The target is the epsilon chain of ATP synthase from Wigglesworthia glossinidia brevipalpis, a small subunit of the enzyme's central stalk.

Target sequence: MNNKFYQLTVISAENFIFSNLVKKSNITGSEGNLGILPGHAPLITKIKPGLIHIISSKNIEEYIYLSGGILEINSNVVTVLADTAIRGKEIDEKKAIESKKNAEELILKSKERHEYIRAVIELSKAIAKLRVCKLSNK

The binder is a nanobody, with the starting sequence: QLQLVESGGGLVQAGGSMRLSCAASGSISSDPMGWHRQAPGKQRELVAAIGRRRIIYDDSVKGRFTISRDNTKNTVYLQMNSLKVEDTAVYYCARVVRRGSLLRLYWGQGTQVTVSS

In silico complex, binder last:
Amino acid sequence: MNNKFYQLTVISAENFIFSNLVKKSNITGSEGNLGILPGHAPLITKIKPGLIHIISSKNIEEYIYLSGGILEINSNVVTVLADTAIRGKEIDEKKAIESKKNAEELILKSKERHEYIRAVIELSKAIAKLRVCKLSNK
Amino acid sequence: QLQLVESGGGLVQAGGSMRLSCAASGSISSDPMGWHRQAPGKQRELVAAIGRRRIIYDDSVKGRFTISRDNTKNTVYLQMNSLKVEDTAVYYCARVVRRGSLLRLYWGQGTQVTVSS
Repeated sequence: MNNKFYQLTVISAENFIFSNLVKKSNITGSEGNLGILPGHAPLITKIKPGLIHIISSKNIEEYIYLSGGILEINSNVVTVLADTAIRGKEIDEKKAIESKKNAEELILKSKERHEYIRAVIELSKAIAKLRVCKLSNK
Repeated sequence: QLQLVESGGGLVQAGGSMRLSCAASGSISSDPMGWHRQAPGKQRELVAAIGRRRIIYDDSVKGRFTISRDNTKNTVYLQMNSLKVEDTAVYYCARVVRRGSLLRLYWGQGTQVTVSS
């Protein structure tokens, strides 16, 4: 039986970050958007650096940065497991700006494919953090 | 293989105390672990979680419940004081473990806590 809410849990490698009933959430990354409503079909998928936008059962909006990881949906339980997950209000914007600049420099200077790929991933993470900062501090 | 075994549940009168234990196979070190509960007809909800540097409690249990861990016994505890009828639920232990490059979430089978008035 579908409810108007589902249980969403966001966990990093080090801590539980968010666990509550939500009306909906939306995971946004470099490969597009995934909207999650109650009754969503079962799904297990990898996710890339990005964010999750949450509307709680009490209509409170929150954005959480995700470094990438695994999304699992089964019935009325949704779990996001990410190496790093940071609530938007906790992101250090100045550090994210610095990380973006460092990654851009590494991309220009990279001589080897593996160095270039790592720098592109770090750039993706920094951009996602900055986007979450902007969205969370409106 | 990876197992979480909850114990310590049972029947208790309102105002009483109870301690739940969750024994894990292997070292739990700094893995994120937590207690969730599910009351009849309700969804599973977080009660308390302990991570590397952070402990989180649901507002409804703050000041009454304490999560702790003993790495020498690979066990996480939930001390529940001033129990209310509303605390009646099946309590589940959860653990996040890195398996290779991926994180995995494991659940125990649960232990019943019943608080009578």

The site is made largely of beta strands and their connecting loops. Target residues A13, E14, N15 and F16 form a loop that meets the binder's CDR1, CDR2 and framework. The target's I11, I70, L81 and A82 offer a nonpolar surface to CDR3, while its acidic E14, D83 and E90 pair with binder arginines.

All structures and effects on binding described here are computed predictions, and none has been measured. Residues are numbered sequentially along each chain, without an antibody numbering scheme. Each trial alters the template, the best design so far, and is compared with it.

## Trial 1: L102V

With L102V in CDR3, predicted affinity is lower. The binder's L102 rests against target I70. Valine is one carbon shorter and branches next to the backbone, so it may reach I70 less easily, but the variant cannot be placed on the target reliably enough to check. The starting design remains the template.

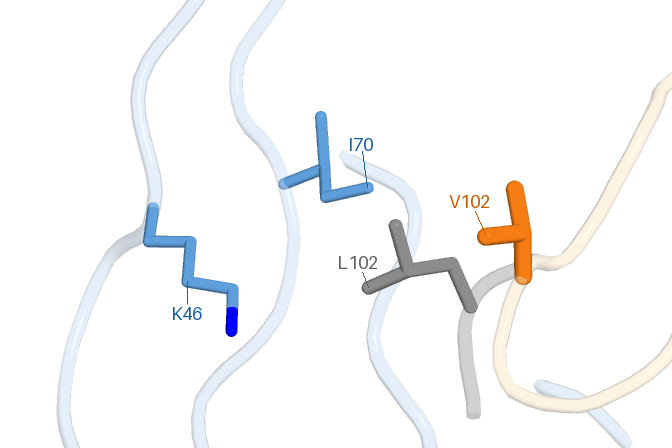
L102V beside target K46 and I70, with the old side chain in gray, the new one in orange and target residues in blue. These views use one predicted model apiece and draw its polar contacts as dashes; only those that persist from model to model count as bonds in the text.

## Trial 2: P32Y/G51Y

The double edit P32Y/G51Y comes out far behind in the prediction and is dropped. In the template, P32 of CDR1 lies against the target loop from A13 to F16, and G51 of CDR2 just grazes target E14 and N15. The variant has no dependable binding geometry. Two bulky rings probably crowd a region suited to compact residues, although their separate effects are unknown.

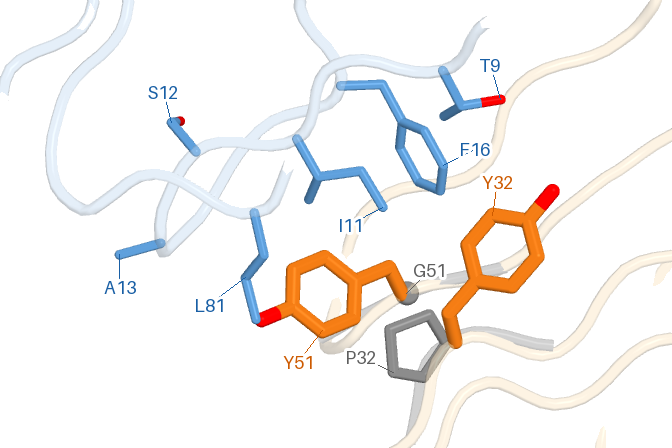
P32Y/G51Y with target T9, I11, S12, A13, F16 and L81, the old binder superimposed on the new pose.

## Trial 3: R54M/A94L

R54M/A94L is expected to reduce affinity greatly, so the template stands. The binder's R54, in CDR2, lies along target N15 and forms a salt bridge with E90, which uncharged methionine cannot do. A94, at the base of CDR3, makes only glancing contact with target F16, and leucine may be too large there. With the complex uncertain, either edit or both could be responsible.

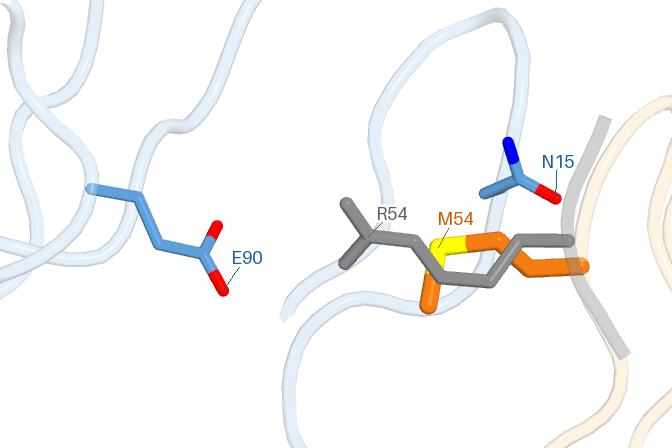
R54M near target N15 and E90.

## Trial 4: L105I

L105I, in CDR3, falls behind in the prediction and is not kept. Leucine sits against target I11 and L81, whereas isoleucine only brushes these residues and F16. A salt bridge appears between binder R104 and target E72, but it apparently does not offset the looser packing. Side chains of equal size need not fill the same space.

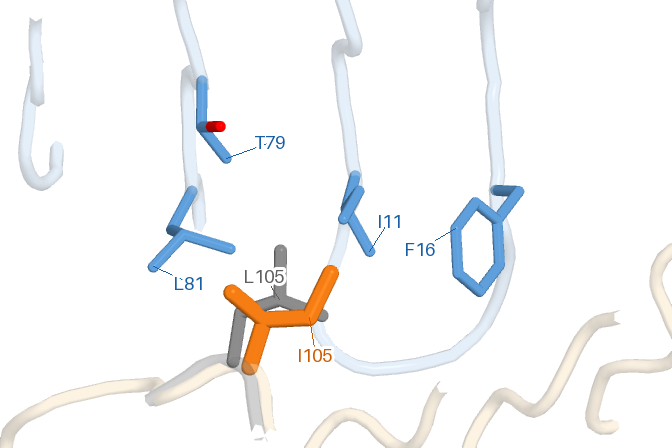
L105I among target I11, F16, T79 and L81.

## Trial 5: R52K/L105R

Predicted affinity is higher with R52K/L105R, which becomes the template. In CDR2, K52 preserves the arginine's contacts with target E14: a hydrogen bond between backbones, close packing and a salt bridge. It also adds a backbone hydrogen bond with target N15.

In CDR3, R105 exchanges the leucine's contacts with target I11 and L81 for packing and a hydrogen bond at T79, a polar partner suited to arginine. Binder L103 also gains contact with target S12. This trial alone cannot apportion the benefit between the two edits.

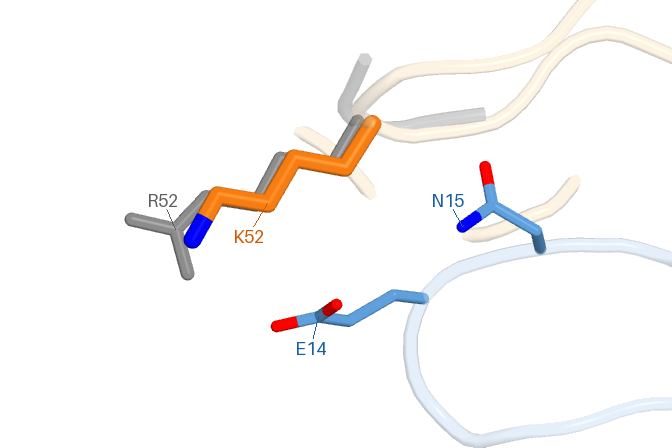
R52K beside target E14 and N15.

## Trial 6: L102I

L102I lowers predicted affinity, and the template keeps its leucine. Isoleucine still touches target I70. Elsewhere, binder L103 loses target S12, while binder Q43 and I56 gain packing against N76 and I17, respectively. These mixed changes do not clearly explain the result. Since valine and isoleucine both branch at the beta carbon, that shape may fit position 102 poorly.

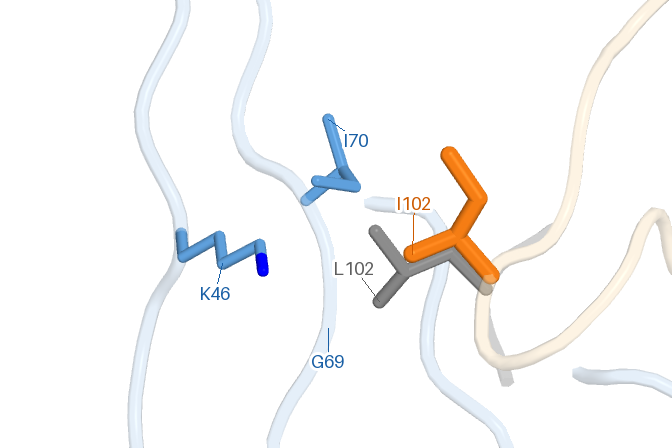
L102I with target K46, G69 and I70.

## Trial 7: R98K

R98K leaves predicted affinity essentially unchanged. Either residue at this CDR3 position forms a salt bridge with target D83, suggesting that the charge matters more than the group carrying it. Binder Q43 gains contacts with target F5, Q7 and N76, and binder V96 loses L81, with no evident net effect. The template retains R98.

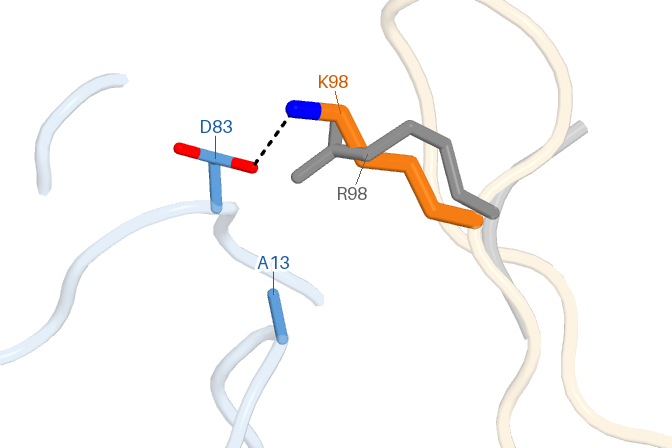
R98K near target A13 and D83.

## Trial 8: L103F

Predicted affinity is much lower with L103F, and the edit is discarded. The template's L103, in CDR3, nestles among target S12, A13, L81 and A82. Phenylalanine is also nonpolar, but its rigid ring is probably too large for this space. That remains an inference, because the prediction settles on no trustworthy arrangement for the variant.

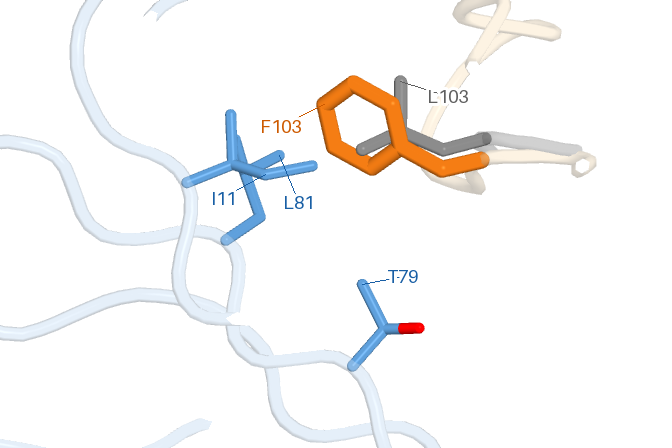
L103F with target I11, T79 and L81, the old binder overlaid on the new pose.

## Trial 9: R54H

R54H is expected to reduce affinity. Histidine still lies against target N15, but the salt bridge to E90 disappears, as do the backbone hydrogen bonds that binder positions 53 and 54 make with N15. Shorter and mostly uncharged at neutral pH, histidine seems unable to engage both target residues as arginine does. R54 stays.

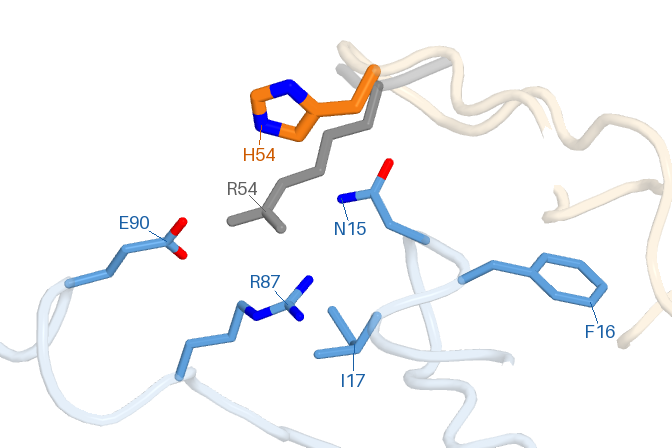
R54H among target N15, F16, I17, R87 and E90.

## Trial 10: I56M

I56M comes out ahead in the prediction and is carried forward. At this CDR2 position, isoleucine contacts target F16, while methionine reaches both F16 and I17. Its longer, flexible side chain plausibly extends the nonpolar contact from the loop onto the adjoining strand.

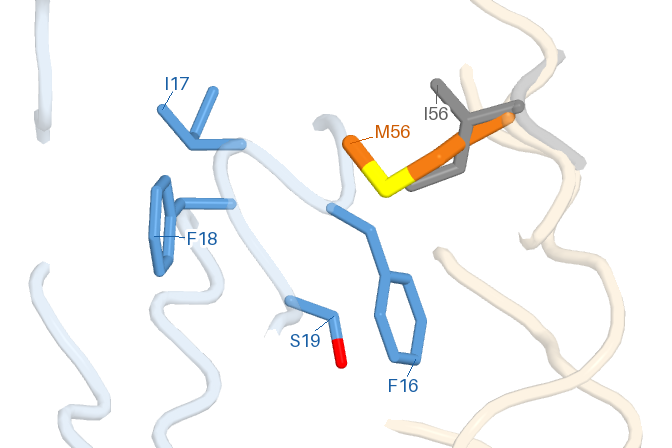
I56M alongside target F16, I17, F18 and S19.

## Trial 11: S101K

S101K, in CDR3, makes no appreciable difference to predicted affinity, so the template keeps serine. S101 only skims target D83, and lysine finds no lasting partner on the target. A positive charge near an acidic residue apparently adds little unless the two can pair.

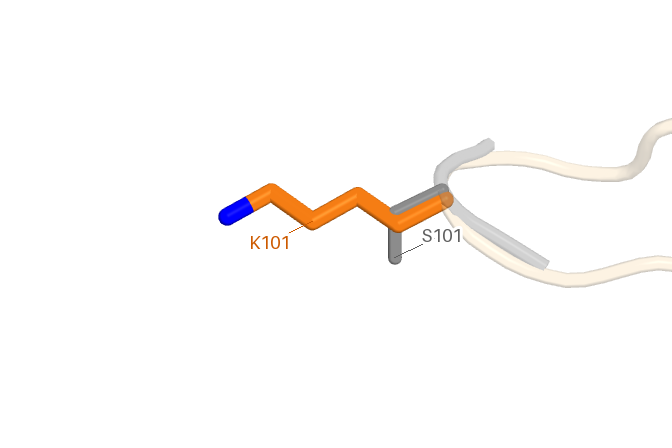
S101K, with no target residue close enough to be drawn.

## Trial 12: M56L

M56L comes out level in the prediction. Leucine keeps target F16 and touches F18 in place of I17, while binder E45 and V96 pick up contacts with target Q7 and F16, respectively. Methionine and leucine both reach beyond F16, which may explain why they perform alike. The template retains M56.

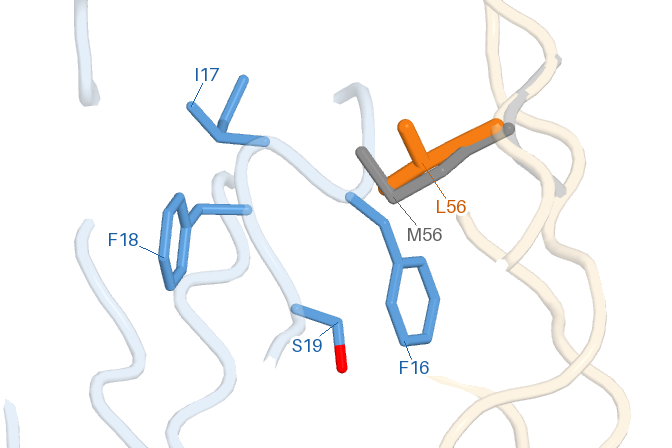
M56L alongside target F16, I17, F18 and S19.

## Trial 13: R105L

Predicted affinity is about the same after the reversion R105L, and arginine stays in the template. Leucine gives up the hydrogen bond and packing at target T79 and returns to I11, so the polar and nonpolar options appear comparable. This points to R52K as the likelier source of the gain in trial 5, although the template has since acquired M56.

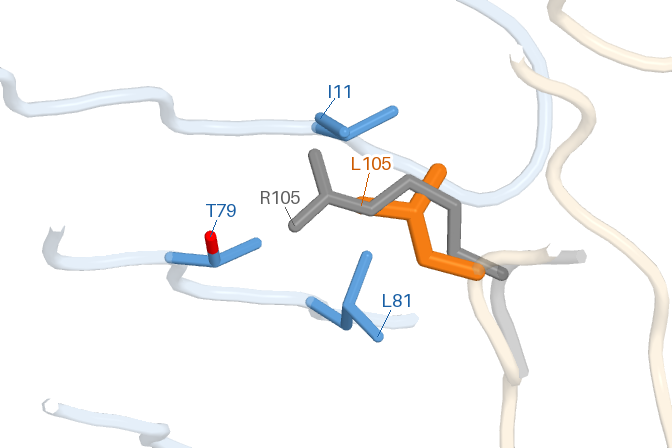
R105L near target I11, T79 and L81.

## Trial 14: R53T

R53T is expected to enhance affinity and enters the template. Arginine at this CDR2 position makes only a backbone hydrogen bond with target N15. Threonine keeps it and adds a further hydrogen bond to the same residue. A hydroxyl held close to the backbone probably suits the neighboring asparagine better than a charge at the end of a long chain.

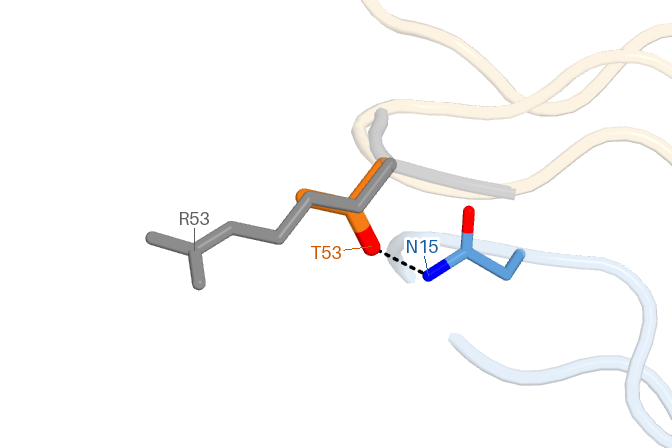
R53T beside target N15.

## Trial 15: M33V/R105H

M33V/R105H leaves predicted affinity roughly where it was, and neither edit is adopted. Position 33 in CDR1 has only marginal contact with target F16 before and after. H105 packs and hydrogen bonds at target T9 instead of T79.

The binder also shifts on the target. Its S30, Q43 and R44 gain contacts with target E14, F5 and Q7, respectively, while its P32 loses A13 and N15 and its Q43 loses N76. The gains and losses appear to balance.

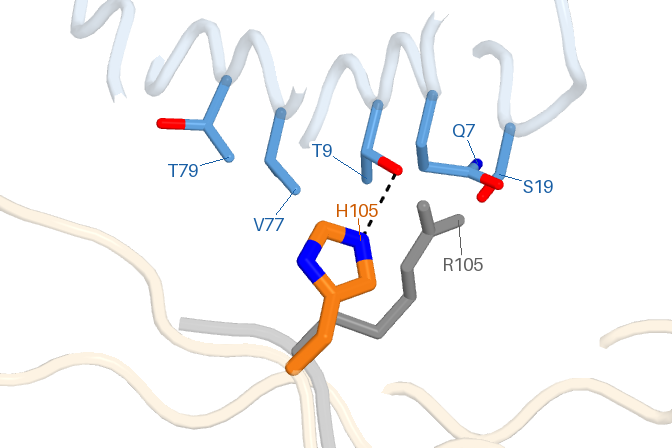
R105H with target Q7, T9, S19, V77 and T79, the old binder superimposed on the new pose.

## The resulting design

The best design is the template from trial 14, which carries R52K/R53T/I56M/L105R. Its predicted affinity is far higher than that of the starting design, and its interface is modelled with confidence.

Final sequence: QLQLVESGGGLVQAGGSMRLSCAASGSISSDPMGWHRQAPGKQRELVAAIGKTRIMYDDSVKGRFTISRDNTKNTVYLQMNSLKVEDTAVYYCARVVRRGSLLRRYWGQGTQVTVSS

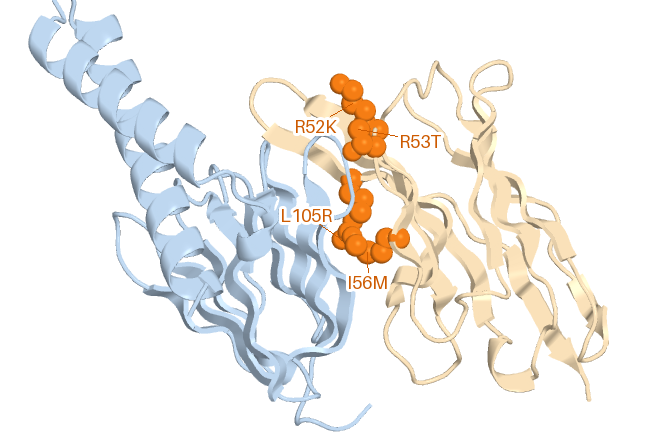
The whole final complex, with the target in pale blue, the binder in pale orange and the side chains that differ from the start as orange spheres.

## What the target favors

Around the target's E14 and N15, the predictions favor a polar stretch of CDR2: lysine at binder position 52 to pair with E14, threonine at 53 to hydrogen bond with N15, and arginine at 54 to reach E90. Target F16 is surrounded by binder P32, H36, L46, A49 and residue 56, where methionine or leucine appears preferable to isoleucine.

In CDR3, the predictions favor leucine at 102 against target I70 and at 103 against A13, L81 and A82, with binder V96 covering I11 and L81. Either arginine or lysine at 98 serves target D83. Position 105 accepts leucine or arginine, and histidine at least alongside M33V, while added charge at 101 brings no predicted benefit.

The changes to avoid, by these predictions, are beta-branched residues at binder position 102, isoleucine at 105, phenylalanine at 103 and loss of the charge at 54. P32Y/G51Y and R54M/A94L are strongly disfavored as pairs. Across this site, the shape and reach of a side chain appear to count for more than added bulk.